# Fitting a helical minibinder to a MerR-type domain

A tryptophan sits in a loop of our target, a bacterial HTH MerR-type domain-containing protein. Around it lies a site made of tyrosines, aliphatic side chains and several acids.

The target sequence: MTIDEASKRYNIPLNILHEYERWGLCNAVKKVMGAWQYDDTDLERLSLIMTLHDIGFESFEIETYMKLLLEKENSEDQRLKILEDKRRNILDDIHLKEKQLNYLDYLRYNIKLGG

The starting binder, 74 residues long: SEYVTREELTEFFRSFRKALKLLKRAARLRSPSNYQFLKNFFEDMREAAPEFIEGARESGSFSDEEILEIAEAQ

Modelled complex:
Amino acid sequence: MTIDEASKRYNIPLNILHEYERWGLCNAVKKVMGAWQYDDTDLERLSLIMTLHDIGFESFEIETYMKLLLEKENSEDQRLKILEDKRRNILDDIHLKEKQLNYLDYLRYNIKLGG
Amino acid sequence: SEYVTREELTEFFRSFRKALKLLKRAARLRSPSNYQFLKNFFEDMREAAPEFIEGARESGSFSDEEILEIAEAQ
């Protein structure tokens, strides 16, 4: 199975599979019993990458995180900082959205009061 | 058509269990892209499982009891 075929079959964005291959994490798609191409280690790594993507990390941020995880000993503090910075950004966006929602509710309330 | 090795049989059951574990986690966390990936991969493994297990039996290398022992060890 090629990278293009895996992207289509498993709905993995092609850029994510290119990142996985570029990181040198799998020299070849493993041929386990001829039927599937990812072992348990691949599944854990790809699942993490897809989770980071679902959270909203950009490709370069995911690359940085995964290189720390896979290539550097004792990177826990560095990876934690990456996650904490993202958490802060998400919280800031939530607070902004809350302010926008409050203003929207004010406008809706004024209409319901007749004017 | 080739013999199924013990390593291949072990990897199958290990990957099968890992995929199921990760799929359950993705569902709990509402991780839509990860869930869809794992769902499709798990379905492929489920579809291949009967043919793979029958291939291991037909090779003459494994009894049903040996296959079960390997599956339970994972």

Every structure and binding effect here was computed, and none was observed in an experiment.

The binder's first helix lay against the target's acidic Asp39, Asp40 and Glu44. Its second ran from the target's Asp54 across Tyr10 to that tryptophan, Trp36. Each design mutated the binder and was compared with its parent, the best design up to then.

## Ser15 to Thr

This mutation in the first helix was predicted to boost binding. Serine had hydrogen-bonded to the backbone of target Asp40. Threonine instead packed against target Asp39, perhaps helped by its extra methyl, while binder Arg14 gained a salt bridge to target Asp40. This design became the parent.

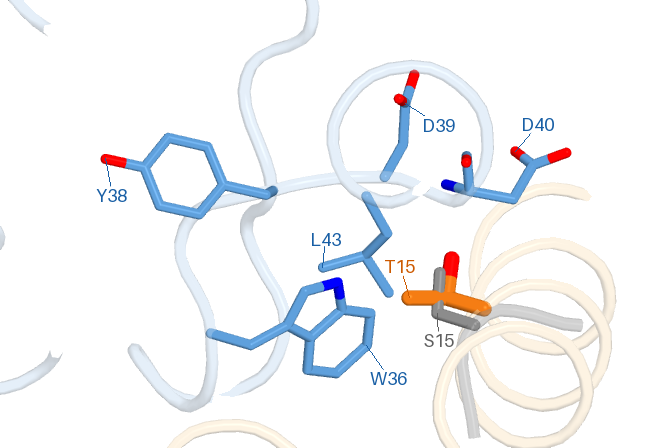
Ser15 to Thr near target Asp39 and Asp40, with the old side chain gray, the new one orange and target residues blue. In every panel, a dashed line is a polar contact in that particular model; the description keeps to bonds found in a majority of the models.

## Lys18 to His, Leu22 to Ala, Leu38 to Gln, Phe52 to Arg

Together, these were predicted to diminish binding sharply. In the parent, Lys18 paired with target Glu44, Leu22 lay on target Leu43, and Phe52 on target Met33. The mutant could not be placed reliably, and replacing three hydrophobic residues at once left the cause open.

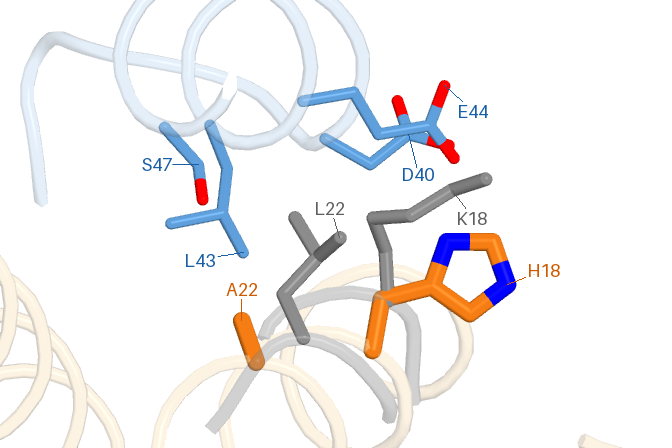
Lys18 to His and Leu22 to Ala near target Leu43 and Glu44.

## Arg14 to His, Thr15 to Met

This pair was computed to be unfavorable. Histidine traded arginine's salt bridge to target Asp40 for a hydrogen bond, and methionine spread over target Asp39 and Asp40. Either the lost charge or the added bulk may have suited this acidic patch poorly.

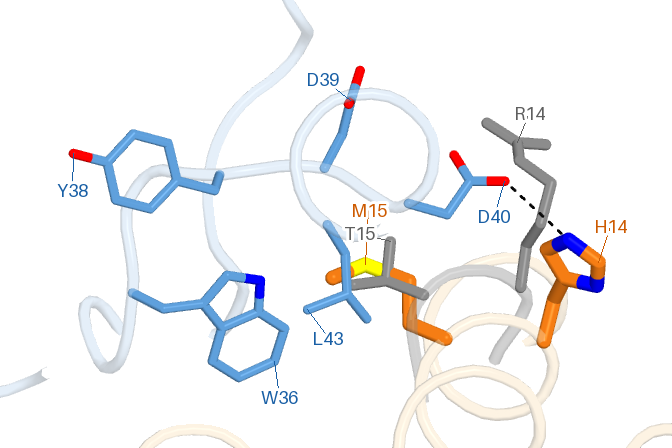
Arg14 to His and Thr15 to Met near target Asp39 and Asp40.

## Leu22 to Gly, Phe37 to Leu, Phe41 to Trp, Glu51 to Arg

These mutations were expected to hurt badly, and no convincing complex emerged. Both phenylalanines had packed on target Tyr10 and Leu43, so the hydrophobic center was probably disturbed. Glycine may also have weakened the first helix.

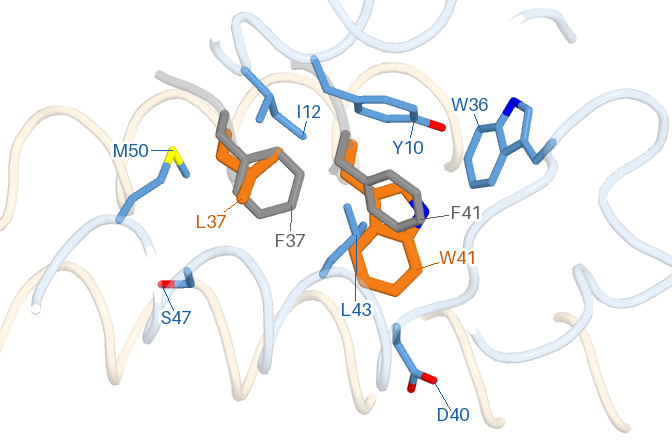
Phe37 to Leu and Phe41 to Trp near target Tyr10, Trp36 and Leu43.

## Leu38 to Asp

On its own, this second-helix mutation was predicted to be strongly deleterious. Leucine had only grazed target Ser47, and aspartate made no lasting contact. Yet binder residues 32 to 34 lost contacts with target Asp54, suggesting that leucine had supported the binder's own fold.

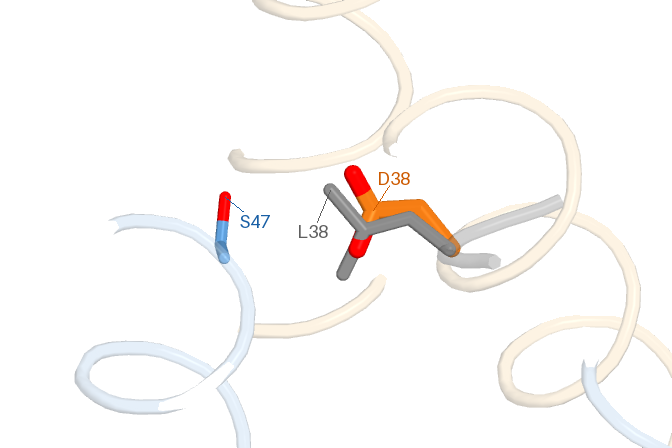
Leu38 to Asp near target Ser47.

## Glu2 to Gln

Removing this charge near the N-terminus was predicted to be neutral. Glutamine reached target Met33, where glutamate had no stable partner, but the parent was kept.

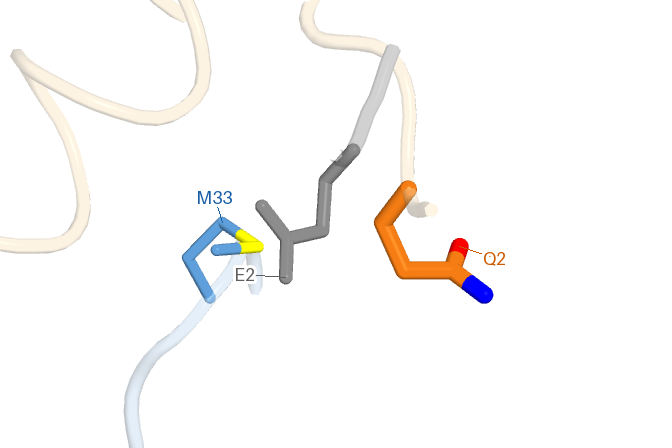
Glu2 to Gln near target Met33.

## Thr15 to Glu, Ser31 to Gly, Ser33 to His, Phe37 to Val

This set was computed to be highly unfavorable, with no dependable binding mode. The serines had hydrogen-bonded to target Asp54. Valine offered much less surface than phenylalanine, and glutamate brought negative charge toward target Asp39. Any of these could have contributed.

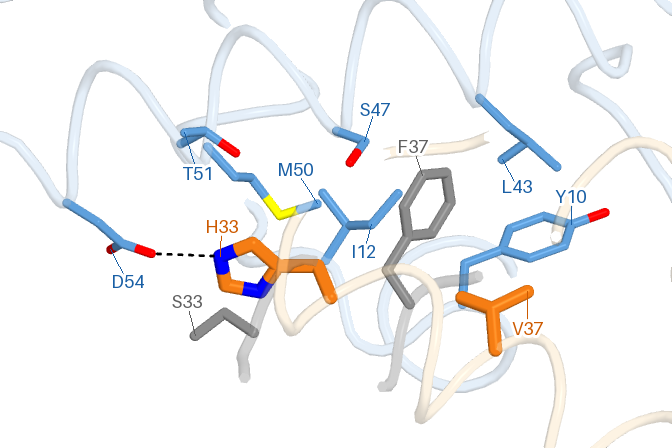
Ser33 to His and Phe37 to Val near target Asp54, Tyr10 and Leu43.

## Val4 to Leu, Thr15 to Ala, Ala49 to Phe, Gly55 to Ala

Predicted binding was about unchanged, so the parent stayed. Alanine kept threonine's packing on target Asp39, hinting that a small residue sufficed there. Leu4 newly touched target Val32, while positions 49 and 55 remained without partners.

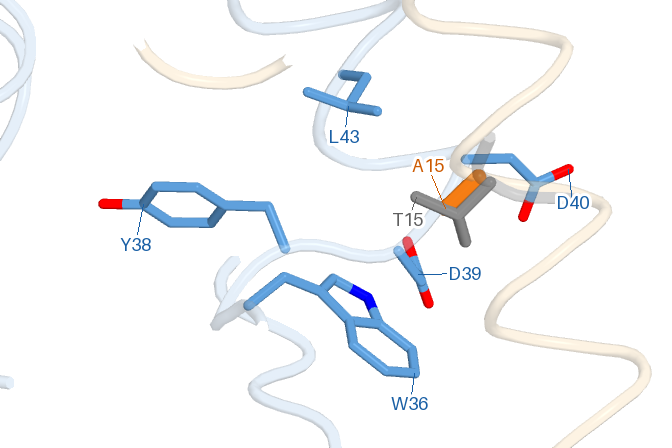
Thr15 to Ala near target Asp39 and Asp40.

## Gln36 to Glu

This swap was expected neither to help nor to hurt, and was not retained. Glutamine had brushed target Asn11 and the similarly shaped glutamate packed against it, so this second-helix position seemed tolerant of charge.

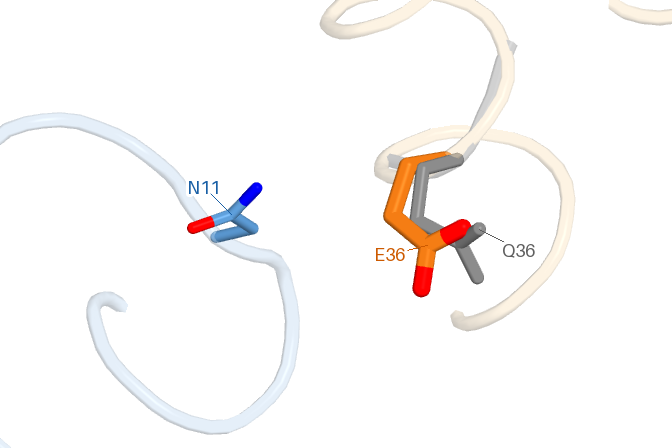
Gln36 to Glu near target Asn11.

## Glu8 to Ala, Arg25 to Met, Asn34 to Gln, Phe41 to Trp

The combination was predicted to diminish binding greatly. Gln34 kept asparagine's hydrogen bond to target Thr51 but lost those to target Ser47 and Asp54. Binder positions 41 and 12 both lost contact with target Trp36. Larger residues may have fitted poorly, though no mutation was isolated.

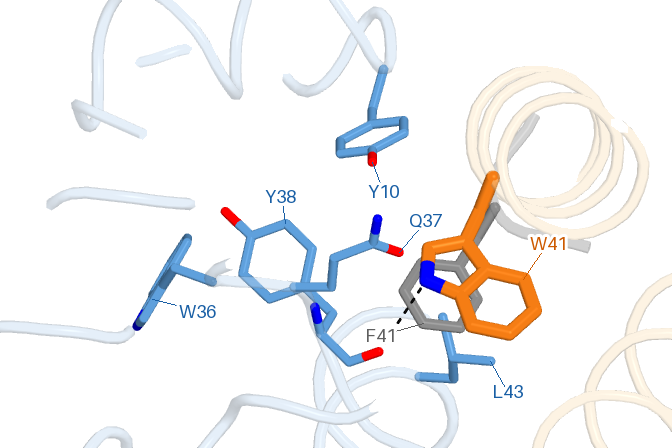
Phe41 to Trp near target Tyr10, Trp36 and Tyr38.

## Ser33 to Gly, Gly55 to Ala

These two were predicted to be beneficial, and both entered the parent. Glycine gave up serine's side-chain hydrogen bond to target Asp54 but kept the backbone one. Position 55 still had no target partner. Alanine might have steadied the helix, but it had also appeared in a neutral design, and the contacts did not explain the gain.

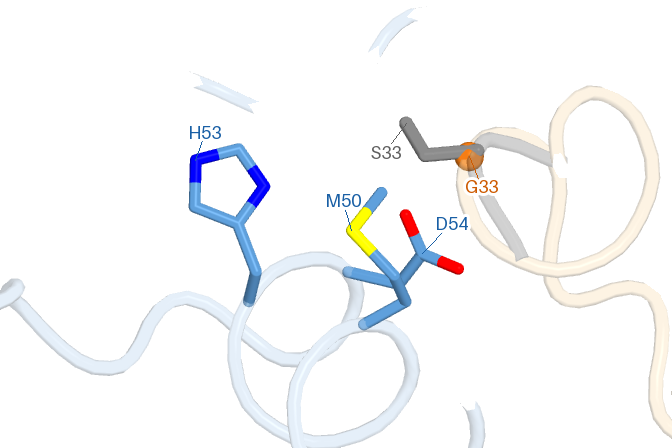
Ser33 to Gly near target Met50 and Asp54.

## Asn34 to Asp, Phe52 to Arg

This design was predicted to be neutral and was set aside. Aspartate, nearly asparagine's shape, preserved the hydrogen bonds to target Ser47, Thr51 and Asp54. Arginine packed on target Met33 as phenylalanine had, presumably using its aliphatic stem.

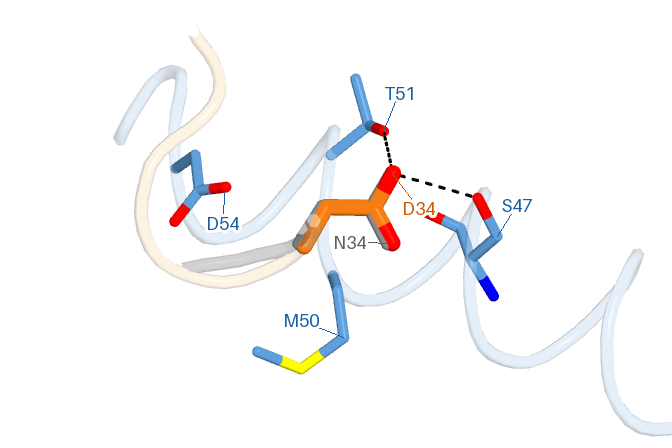
Asn34 to Asp near target Ser47, Thr51 and Asp54.

## Glu8 to Pro, Glu11 to Asp, Pro32 to Val, Phe52 to Leu

These four were expected to hurt. Pro8 and Leu52 gained contact with target Val32, but Val32 of the binder lost proline's packing on target Asp54, and its neighbors lost hydrogen bonds there. A proline within the first helix may have added strain.

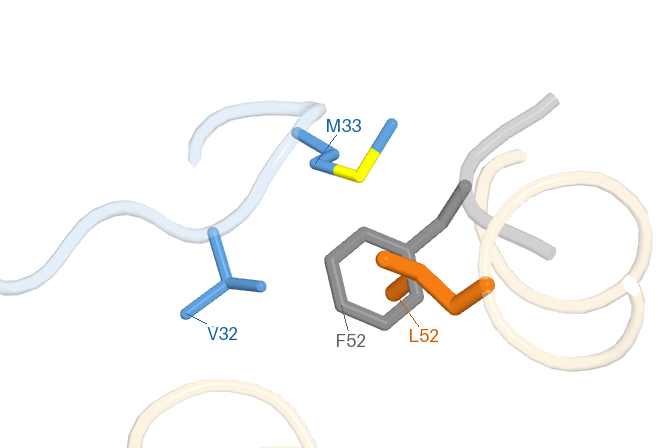
Phe52 to Leu near target Val32 and Met33.

## Thr15 to Gln

This single mutation was computed to be very unfavorable. Threonine had nestled against target Asp39, whereas the glutamine design had no trustworthy docked arrangement. The longer side chain probably lacked room.

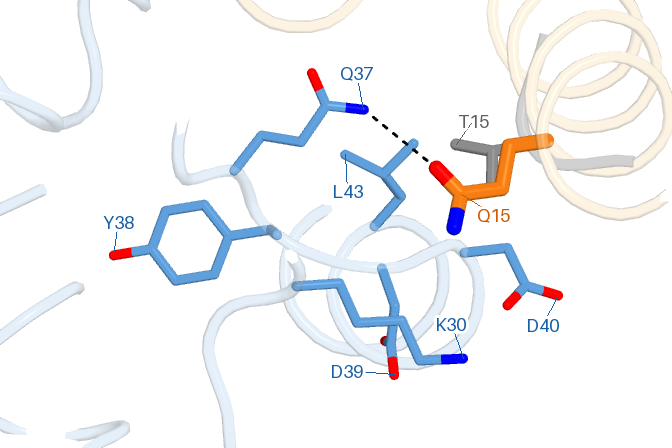
Thr15 to Gln near target Tyr38, Asp39 and Asp40.

## Lys18 to Ala, Asn40 to Ala, Ala48 to Lys, Ser61 to Gly

This group was predicted to boost binding, and all four were carried forward. Ala18 lost lysine's salt bridge to target Glu44, and Ala40 lost a hydrogen bond to the backbone of target Arg9. Lys48 packed on target Trp36, despite lying near that arginine's like charge, and position 61 stayed out of contact.

Elsewhere, binder Asn34 and Gln36 gained hydrogen bonds, and Phe37 reached target Met50. The smaller side chains may have let the helices settle differently, but no single mutation could be credited.

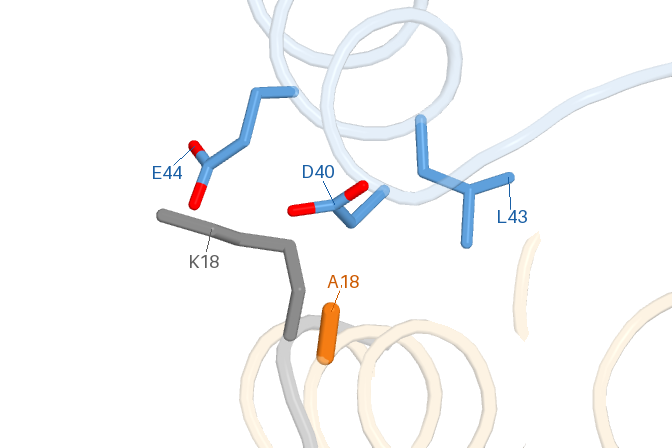
Lys18 to Ala near target Asp40, Leu43 and Glu44.

## Asn34 to Trp

Here the mutation was predicted to be severely deleterious. Tryptophan packed on target Ser47 and Met50 but lost all of asparagine's hydrogen bonds to target Ser47 and Thr51. Those hydroxyls apparently preferred a compact polar partner.

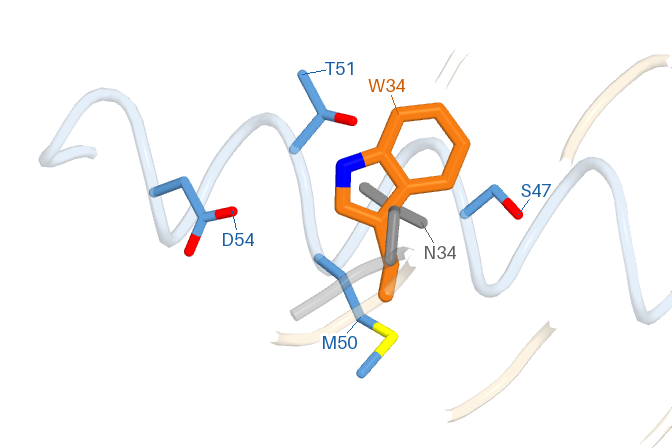
Asn34 to Trp near target Ser47, Met50 and Thr51.

## Thr15 to Asn, Phe41 to Met

The pair was expected to hurt considerably. Asparagine kept the hydrogen bond to the backbone of target Asp40 that threonine made in this parent, and methionine kept all of phenylalanine's partners. Binder Phe37 lost target Leu43, and binder Asp44 lost its bond to target Trp36. Touching the same residues evidently did not guarantee the same fit.

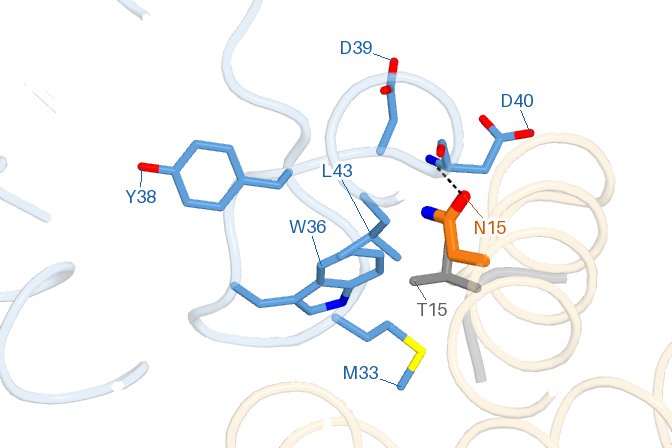
Thr15 to Asn near target Trp36, Asp39 and Asp40.

## Phe12 to Trp, Gly33 to Phe, Phe37 to Leu, Phe52 to Ile

A large drop in binding was predicted for this set. Leu37 lost the ring's contacts with target Tyr10, Leu43 and Leu46, while positions 12 and 52 both left target Met33. New packing of Phe33 on target Met50 and Asp54 apparently could not compensate.

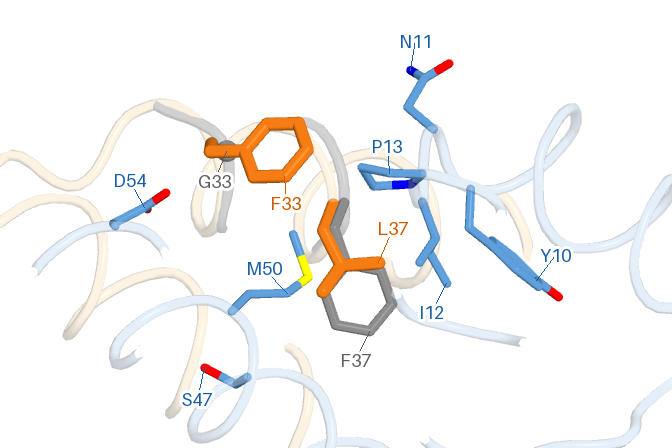
Gly33 to Phe and Phe37 to Leu near target Tyr10, Met50 and Asp54.

## Leu22 to Ile

This change of isomer was computed to be strongly unfavorable. Both residues packed on target Leu43 and Glu44, but binder Phe12 lost target Met33 and binder Asp44 lost its bond to target Trp36. Branching nearer the backbone may have shifted the helices, though the local contacts gave no explanation.

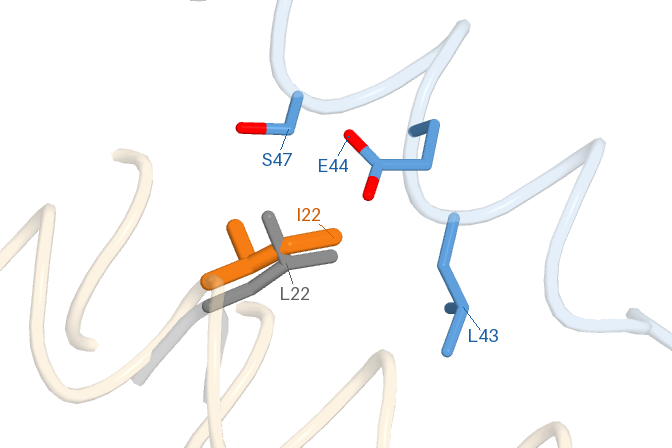
Leu22 to Ile near target Leu43 and Glu44.

## What this target wants from a binder

The best design carried Ser15 to Thr, Lys18 to Ala, Ser33 to Gly, Asn40 to Ala, Ala48 to Lys, Gly55 to Ala and Ser61 to Gly. It was predicted to bind far better than the starting binder, with a confidently modelled interface.

Its sequence: SEYVTREELTEFFRTFRAALKLLKRAARLRSPGNYQFLKAFFEDMREKAPEFIEAARESGGFSDEEILEIAEAQ

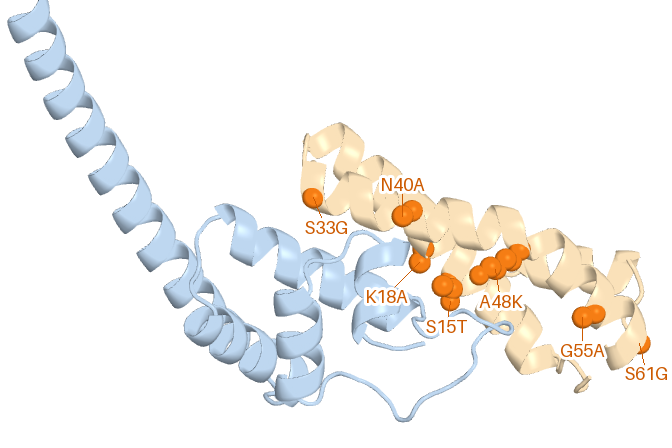
The final complex, with the target pale blue, the binder pale orange and side chains that differ from the start as orange spheres.

The predictions favored a hydrophobic center, with binder Phe37 and Phe41 on target Tyr10 and Leu43, and binder Phe12, Phe41 and Met45 around target Trp36. Every design replacing Phe37 or Phe41 fared much worse, though always alongside other mutations.

Around that center, they favored a small residue at binder position 15, such as threonine, and a compact hydrogen-bonding one at 34, asparagine or aspartate, facing target Ser47 and Thr51. Binder Arg14 and Arg25 supplied salt bridges to target Asp40 and Glu44, while the one from Lys18 was dispensable.

Finally, the predictions favored keeping leucine at binder positions 22 and 38, and avoiding long side chains at 15, bulk at 34 and an acid at 38.